Q: The target is an Fe2OG dioxygenase domain-containing protein from Triparma.

Target sequence: MSALAARMIDEDAVLIAKGVVRHQVFDPSEYSKGAASSNPASPGPITSFLPSLGLLSIKEVSPFNQSLEDNEYAYYKNLLEDKDTPEMKKFITQVLSSCTPLLLEHFVNSIDEIKLDDVFCISYNSSQHDSRCAKHQDPSDITVNICLERTEDLGGSQIMFHGTKQLKSSTSSSTPSTPSTPSTPTEEEVFLVDTRLGCCTIHYGAHPHETSVLTSGERTNIVLTFVYADQNKSGADRTCYAY

Starting minibinder sequence: MDLDSDIRIKLTITEDGDRLYIEMTAYNSDTGSKHVFVSSVPADDEEEAPKRIRKMLRYLLARV

Backbone model:
Amino acid sequence: MSALAARMIDEDAVLIAKGVVRHQVFDPSEYSKGAASSNPASPGPITSFLPSLGLLSIKEVSPFNQSLEDNEYAYYKNLLEDKDTPEMKKFITQVLSSCTPLLLEHFVNSIDEIKLDDVFCISYNSSQHDSRCAKHQDPSDITVNICLERTEDLGGSQIMFHGTKQLKSSTSSSTPSTPSTPSTPTEEEVFLVDTRLGCCTIHYGAHPHETSVLTSGERTNIVLTFVYADQNKSGADRTCYAY
Amino acid sequence: MDLDSDIRIKLTITEDGDRLYIEMTAYNSDTGSKHVFVSSVPADDEEEAPKRIRKMLRYLLARV
């Protein structure tokens, strides 16, 4: 376990240098233990309400999903209207509390610089005809993308980022950089991020990315998007189509 | 490579009680990719429905 932990720490430093912060938002072992238990008297951990989200089961909550009974399509549900329910408010608050130190270290100087813009989930499974997202940018300034559910047999469905984006933490030093070697014309670098259950990625919305095809299993992610409070600084209105 | 994709959007809005339920389906005829996005907004908030529809369209057009 210590060798695995050391590899993960090294990998996270590489991701930060490329513009992606990876972070565990909740402990999946606590989620699996609480699934059968109902009505404990004490306050539960952050995962105590994940079963009430219905694992974000799209078939159970959508009045329109009758035509999509086989889940043959990538399915999205906006959750912003639910942000004020006790369960969703608790979840959003705990996500923000967990992510705030990383947002301050890598993205903003004050949390008041950003506001929550949107909350939605995306569900993928192996029955879908095309279980990927095309290369795009998010219509946000900052995105937090959380893996709420994934099966043990999940294959593919990795997030593929294109190029690097310089984070605030990478520009805070006044130390002179070493001279860079002249770059040769090359393809845009592509790197993969594998997100485990209970983990998120945090990145700028302008960072182009896509997902690889899901070859087995299924997953559901919840996405929180943020925009700068100062509209003059926000790039959230940019064109986000694939290049 | 400059591909000319044919992306089709279906938008269905249903008022039920005090809410508008919005379903948007995007289909890319070149790849066969189809994504469905559902949402709801207060029926009496005339500014929120157009904003939500614009966001849903931006999400789907970027990803399909």

A: The structures and effects described here all come from structure prediction, with no measurements of binding behind them.

Q: What does R52D do in the binder's helix?

A: Predicted binding is much weaker. Arg52 lies against the target's Asn78 and hydrogen-bonds to it, whereas Asp52 forms a salt bridge with the target's Lys77 instead. The binder shifts, and its Lys34 loses a backbone hydrogen bond to the target's Ala74. The new charge pair apparently cannot make up for the disruption.

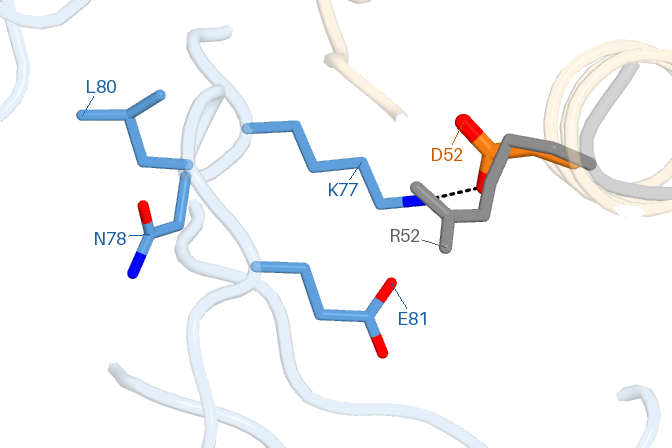
R52D near Lys77 and Asn78, with the old side chain gray, the new one orange and target residues blue. Here and below, any dashes link polar atoms that lie close in one sampled model; only those that persist from model to model count as bonds in the text.

Q: And V38F, in the binder's third strand?

A: The modelled interface is about as good as before. Val38 touches the target's Phe64, Tyr75 and Lys77, while the larger Phe38 reaches Ser62, Phe64 and Leu68. Backbone hydrogen bonds to the target's Tyr76 and Asn78 survive, so this looks like an even exchange. The starting design remains the current lead.

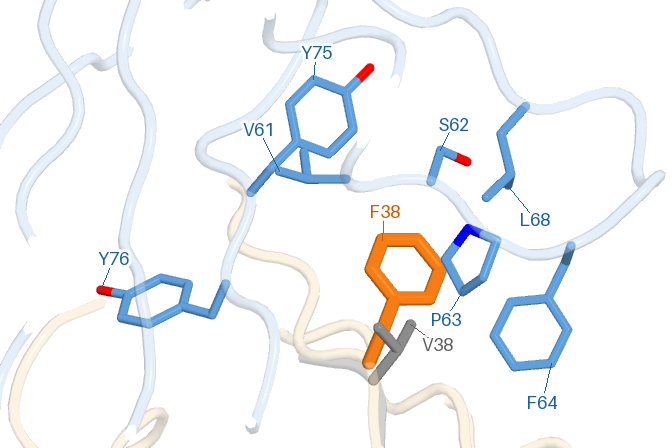
V38F with the target's Ser62, Phe64, Leu68 and Tyr75.

Q: How does Y59H fare in the helix?

A: It is predicted to improve binding, and this mutant becomes the current lead. Like tyrosine, His59 hydrogen-bonds to the target's Asp118 and rests on Phe120 and Pro139, although it no longer packs against Asp118. The binder's Ser39 also gains contact with the target's Asn78. A smaller polar ring may fit more comfortably beside the aspartate.

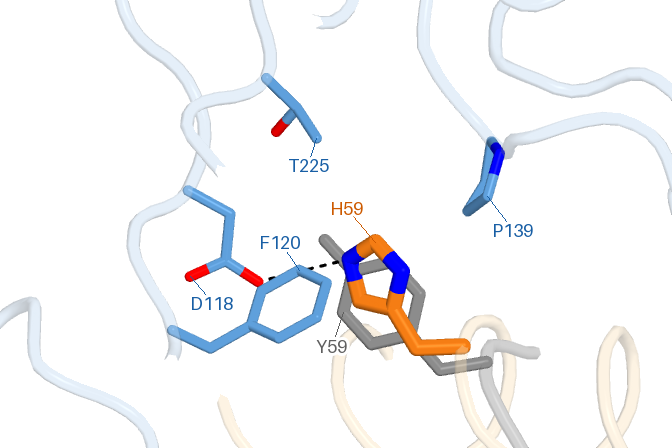
Y59H with the target's Asp118, Phe120 and Pro139.

Q: What if R52H is added to that design?

A: The modelled interface deteriorates. In the current lead, Arg52 hydrogen-bonds to the target's Asn78 and also touches Leu80; His52 only leans on Asn78. The binder's Phe37 also loses contact with the target's Lys77, Asn78 and Phe120. Together with the aspartate mutant, this suggests that arginine's reach and hydrogen bonding matter here.

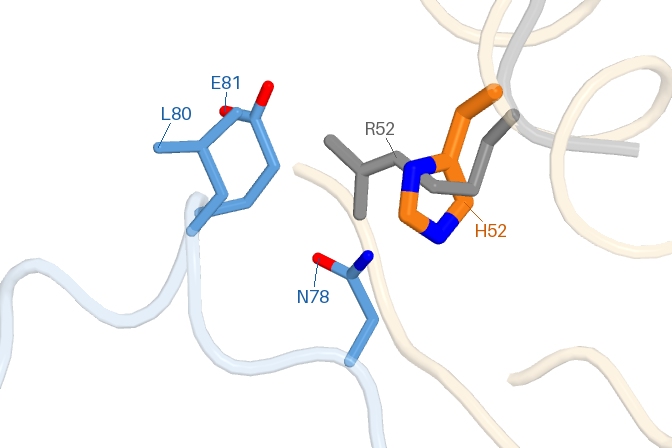
R52H with the target's Asn78 and Leu80.

Q: What about R63Y, near the end of the helix?

A: Predicted binding is weaker. Arg63 makes a salt bridge with the target's Asp138, hydrogen-bonds to His136 and touches Tyr76. Tyr63 gives these up while gaining nonpolar contact with Phe120 and Ile122. An aromatic ring seems a poor substitute for a positive charge beside that aspartate.

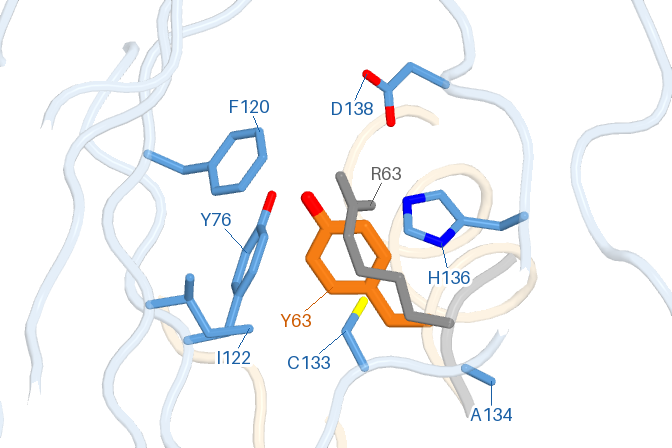
R63Y with the target's Phe120, Ile122, His136 and Asp138.

Q: What happens with V36A, in the third strand?

A: By the model, this mutant is more likely to bind, and it becomes the current lead, retaining Y59H. Ala36 keeps valine's backbone hydrogen bonds to the target's Ala74 and Tyr76 and still touches Leu68 and Tyr73, but no longer Tyr75. The binder's Arg63 also loses its hydrogen bond to the target's His136. These losses do not explain the gain; perhaps a smaller side chain lets the paired strands settle more easily.

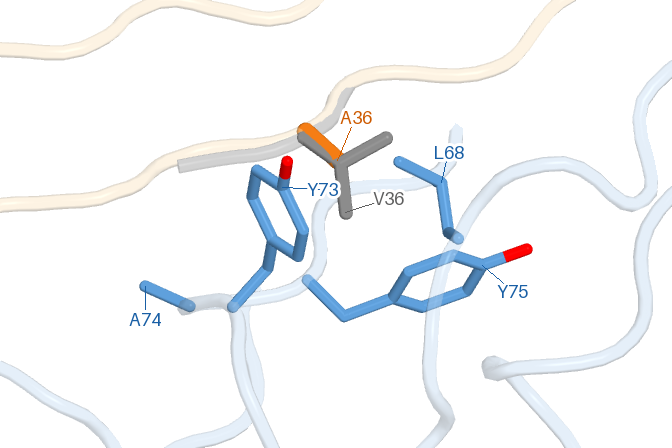
V36A with the target's Leu68, Tyr73 and Tyr75.

Q: How does R63Y behave in this new background?

A: It is predicted to impair binding severely. Tyr63 keeps arginine's contacts with the target's Tyr76, Cys133 and His136 and adds Phe120, but the salt bridge to Asp138 is again missing. As before, the binder's Leu60 comes away from the target's Tyr76. Added ring contact apparently does not repay those losses.

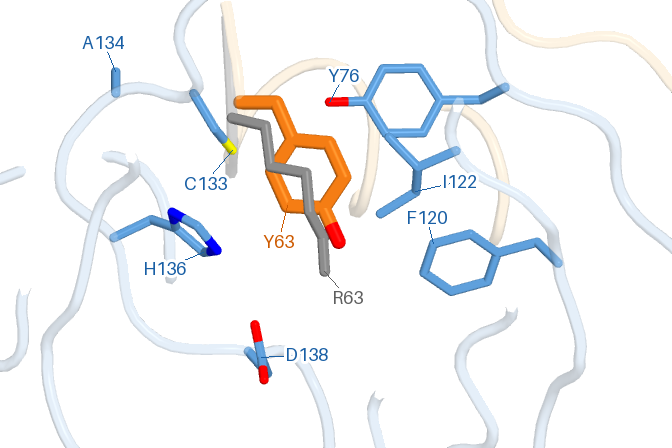
R63Y with the target's Tyr76, Phe120, His136 and Asp138.

Q: What does S33K do at the start of the third strand?

A: The modelled interface deteriorates sharply. Ser33 simply rests against the target's Asp130. Lys33 forms a salt bridge with that residue and touches Ala134, but also brings its positive charge close to the target's Arg132. Repulsion may outweigh the attraction, so a new charge has to be judged against all its neighbours.

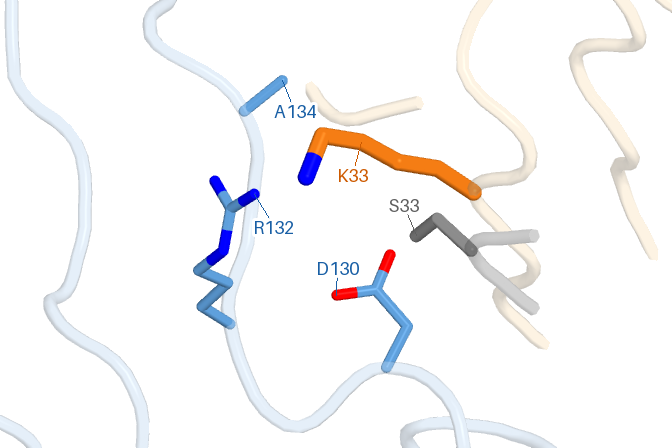
S33K with the target's Asp130, Arg132 and Ala134.

Q: And K55R, in the helix?

A: Predicted binding is weaker. Like lysine, Arg55 forms a salt bridge with the target's Asp117 and hydrogen-bonds to its backbone, and it adds packing against Asp117 and Asp118. The contacts offer no clear reason for the decline, though the bulkier charged group may fit less well.

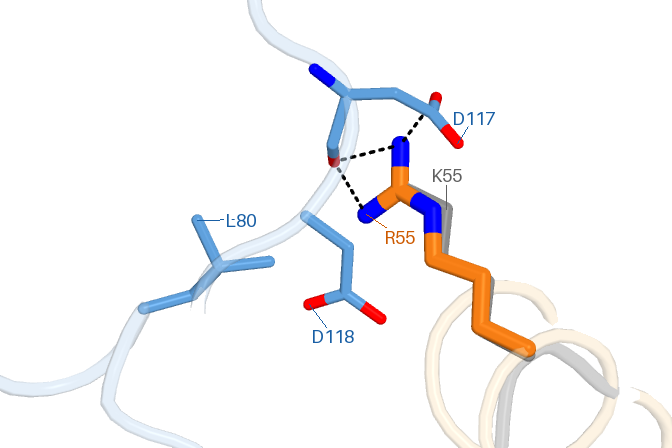
K55R with the target's Asp117 and Asp118.

Q: What comes of T14V, in the binder's first strand?

A: Predicted binding is essentially unchanged. Thr14 lies on the target's Phe64, and the similarly shaped Val14 touches both Phe64 and Pro63. The hydroxyl seems dispensable, but removing it brings no clear benefit, and the current lead stands.

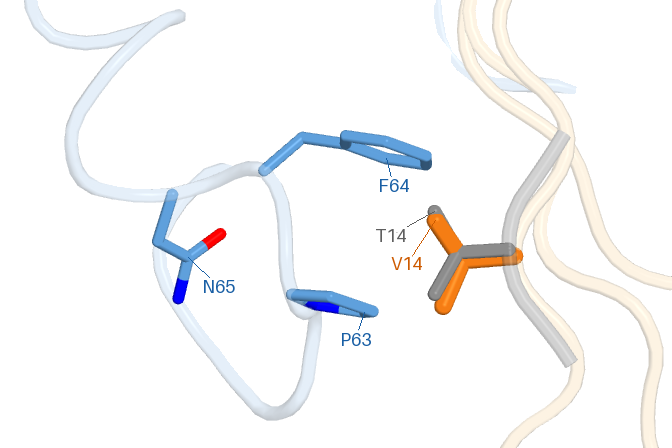
T14V with the target's Pro63 and Phe64.

Q: How about F37L, in the middle of the third strand?

A: This mutant is far less likely to bind, by the model. Phe37 spans the target's Tyr76, Lys77, Asn78 and Phe120, whereas Leu37 reaches only Tyr76 and Lys77. Leucine is also hydrophobic, so the breadth of the aromatic ring probably matters.

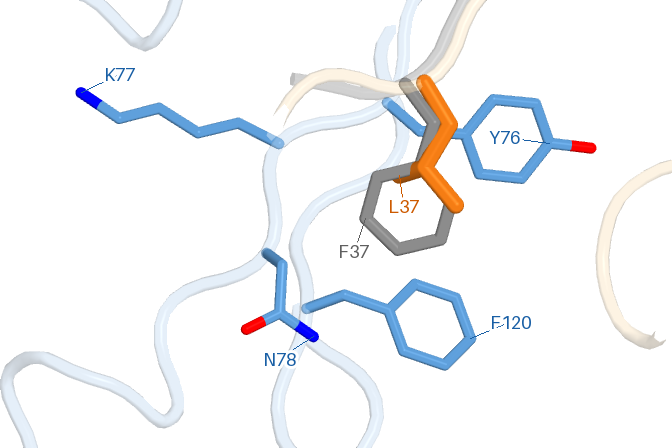
F37L with the target's Tyr76, Lys77, Asn78 and Phe120.

Q: What is the effect of S40D, further along that strand?

A: Predicted binding is much weaker. Ser40 hydrogen-bonds to the target's Glu81, while Asp40 finds no lasting partner. Replacing a hydrogen-bond donor with a negative charge beside a glutamate is likely to be unfavourable. In the helix, the binder's Arg58 also loses its hydrogen bonds to the backbone of the target's Asp237 and Arg238.

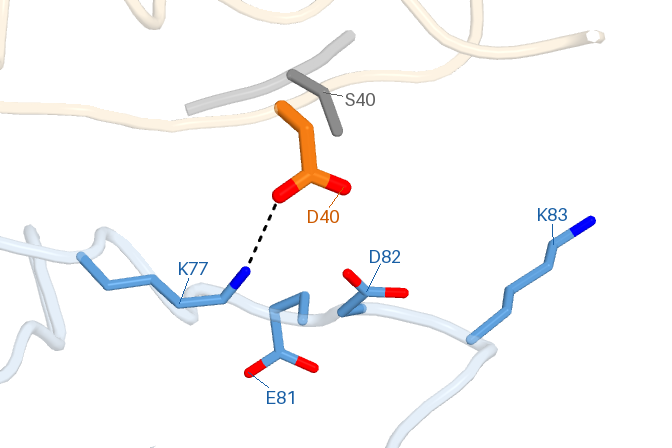
S40D with the target's Lys77, Glu81 and Asp82.

Q: What does A36S do?

A: The substitution is predicted to impair binding. Ser36 preserves the backbone pairing but loses alanine's contact with the target's Leu68 and Tyr73. The binder's Lys34 also loses a salt bridge to the target's Glu72. Given the valine result, this spot seems to suit a side chain that is both small and nonpolar.

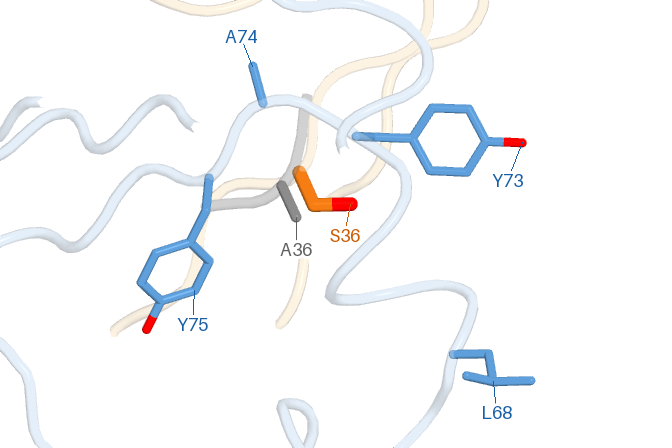
A36S with the target's Leu68 and Tyr73.

Q: And F37S?

A: The modelled interface deteriorates greatly. Ser37 touches only the target's Tyr76, giving up phenylalanine's contact with Lys77, Asn78 and Phe120. As with leucine, a smaller side chain presumably leaves this patch poorly covered.

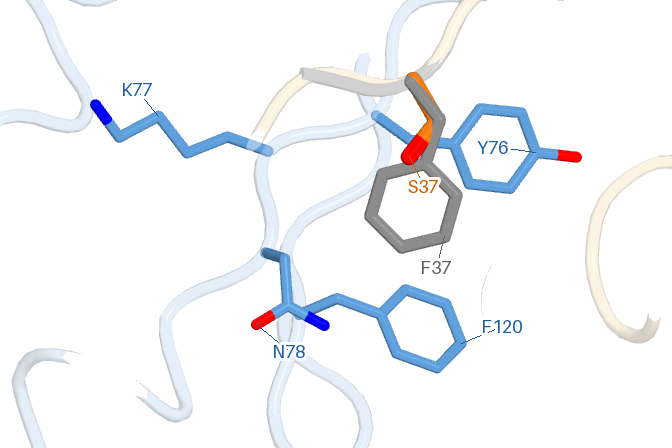
F37S with the target's Tyr76, Lys77, Asn78 and Phe120.

Q: How does R63K turn out?

A: By the model, the mutant is less likely to bind. Lys63 retains arginine's packing on the target's Tyr76, Cys133 and His136 and its backbone hydrogen bond to Ala134, yet makes no salt bridge with Asp138. Tyrosine lacks that bridge too, which suggests that it matters and that it needs arginine's length and shape as well as its charge.

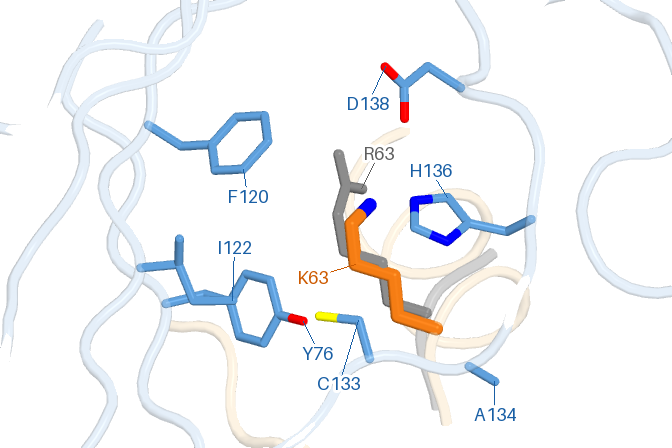
R63K with the target's Tyr76, Cys133, His136 and Asp138.

Q: What about D16E, in the first strand?

A: Predicted binding stays about the same. Asp16 rests on the target's Phe64, while the longer Glu16 only grazes Pro63. This peripheral contact seems to contribute little, and the substitution is not carried forward.

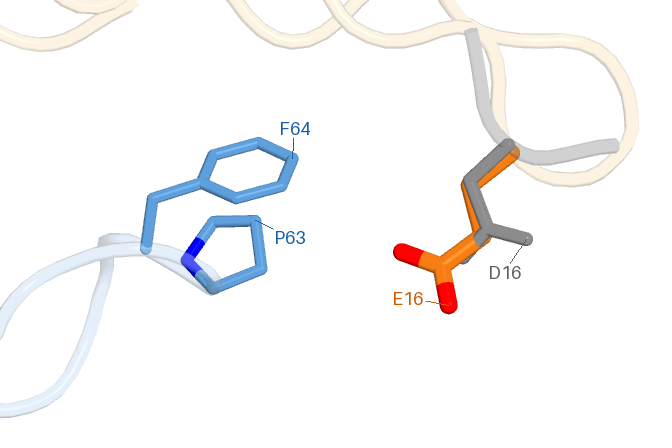
D16E with the target's Pro63 and Phe64.

Q: What happens with P50E, early in the helix?

A: The modelled interface neither improves nor deteriorates appreciably. Neither Pro50 nor Glu50 makes sustained contact with the target, which probably explains the tolerance. The current lead keeps its proline.

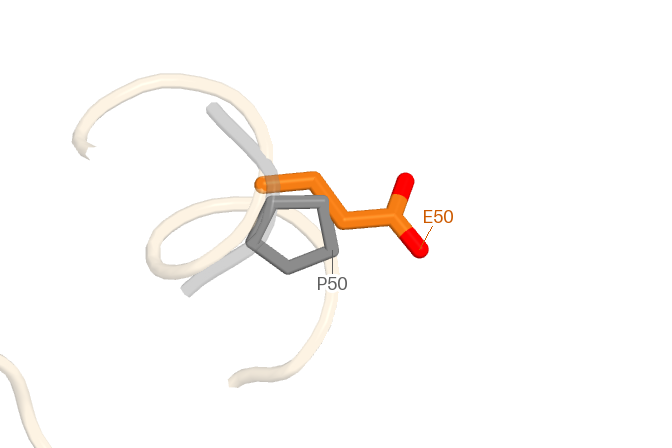
P50E, with no target residue close enough to be drawn.

Q: And V41N, in the third strand?

A: The mutant is much less likely to bind, by the model, which finds no reliable placement for it on the target. Val41 has no persistent target contact, so lost contacts cannot explain this. The valine may support the binder's own fold, since it favours a strand and asparagine does not.

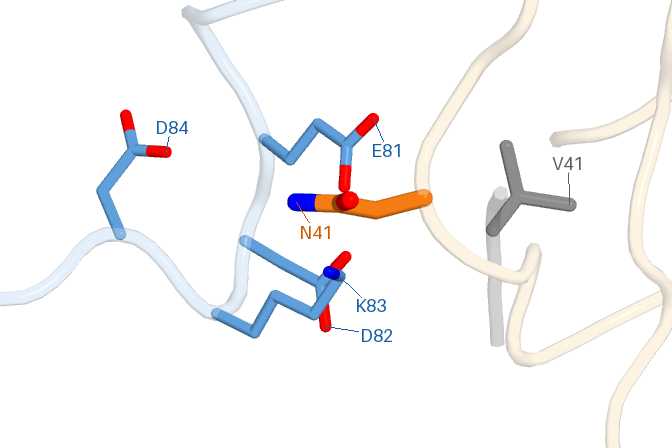
V41N overlaid on the earlier design's pose, near the target's Glu81, Asp82 and Lys83.

Q: Which design comes out best overall?

A: The one carrying Y59H and V36A. Its predicted binding is stronger than the starting design's, and its interface is modelled with confidence.

Final sequence: MDLDSDIRIKLTITEDGDRLYIEMTAYNSDTGSKHAFVSSVPADDEEEAPKRIRKMLRHLLARV

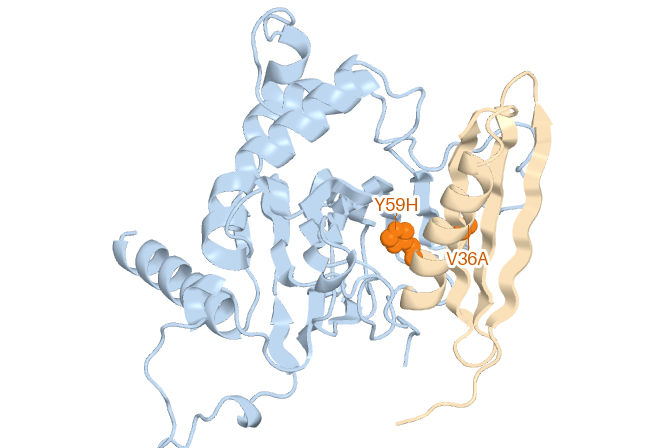
The final complex, with the target pale blue, the binder pale orange and the substituted side chains as orange spheres.

Q: What does this target want from a binder?

A: The predictions favour a strand, here binder residues 34 to 38, that pairs through its backbone with the target's Ala74, Tyr76 and Asn78. Along it, they favour a small nonpolar side chain at 36, a broad aromatic ring at 37 reaching the target's Phe120, and serine at 40 to hydrogen-bond with Glu81. Position 38 accepts valine or phenylalanine.

In the helix, they favour Arg52 beside the target's Asn78 and Glu81, Lys55 at Asp117, His59 at Asp118 and Arg63 at Asp138. Binder positions 14, 16 and 50 tolerate the substitutions tried.

The predictions argue against a positive charge near the target's Arg132, a negative one near Glu81, a polar residue at binder position 36 or a smaller one at 37. They also discourage assuming that lysine and arginine are interchangeable, or that a residue without target contacts, such as the binder's Val41, is free to change.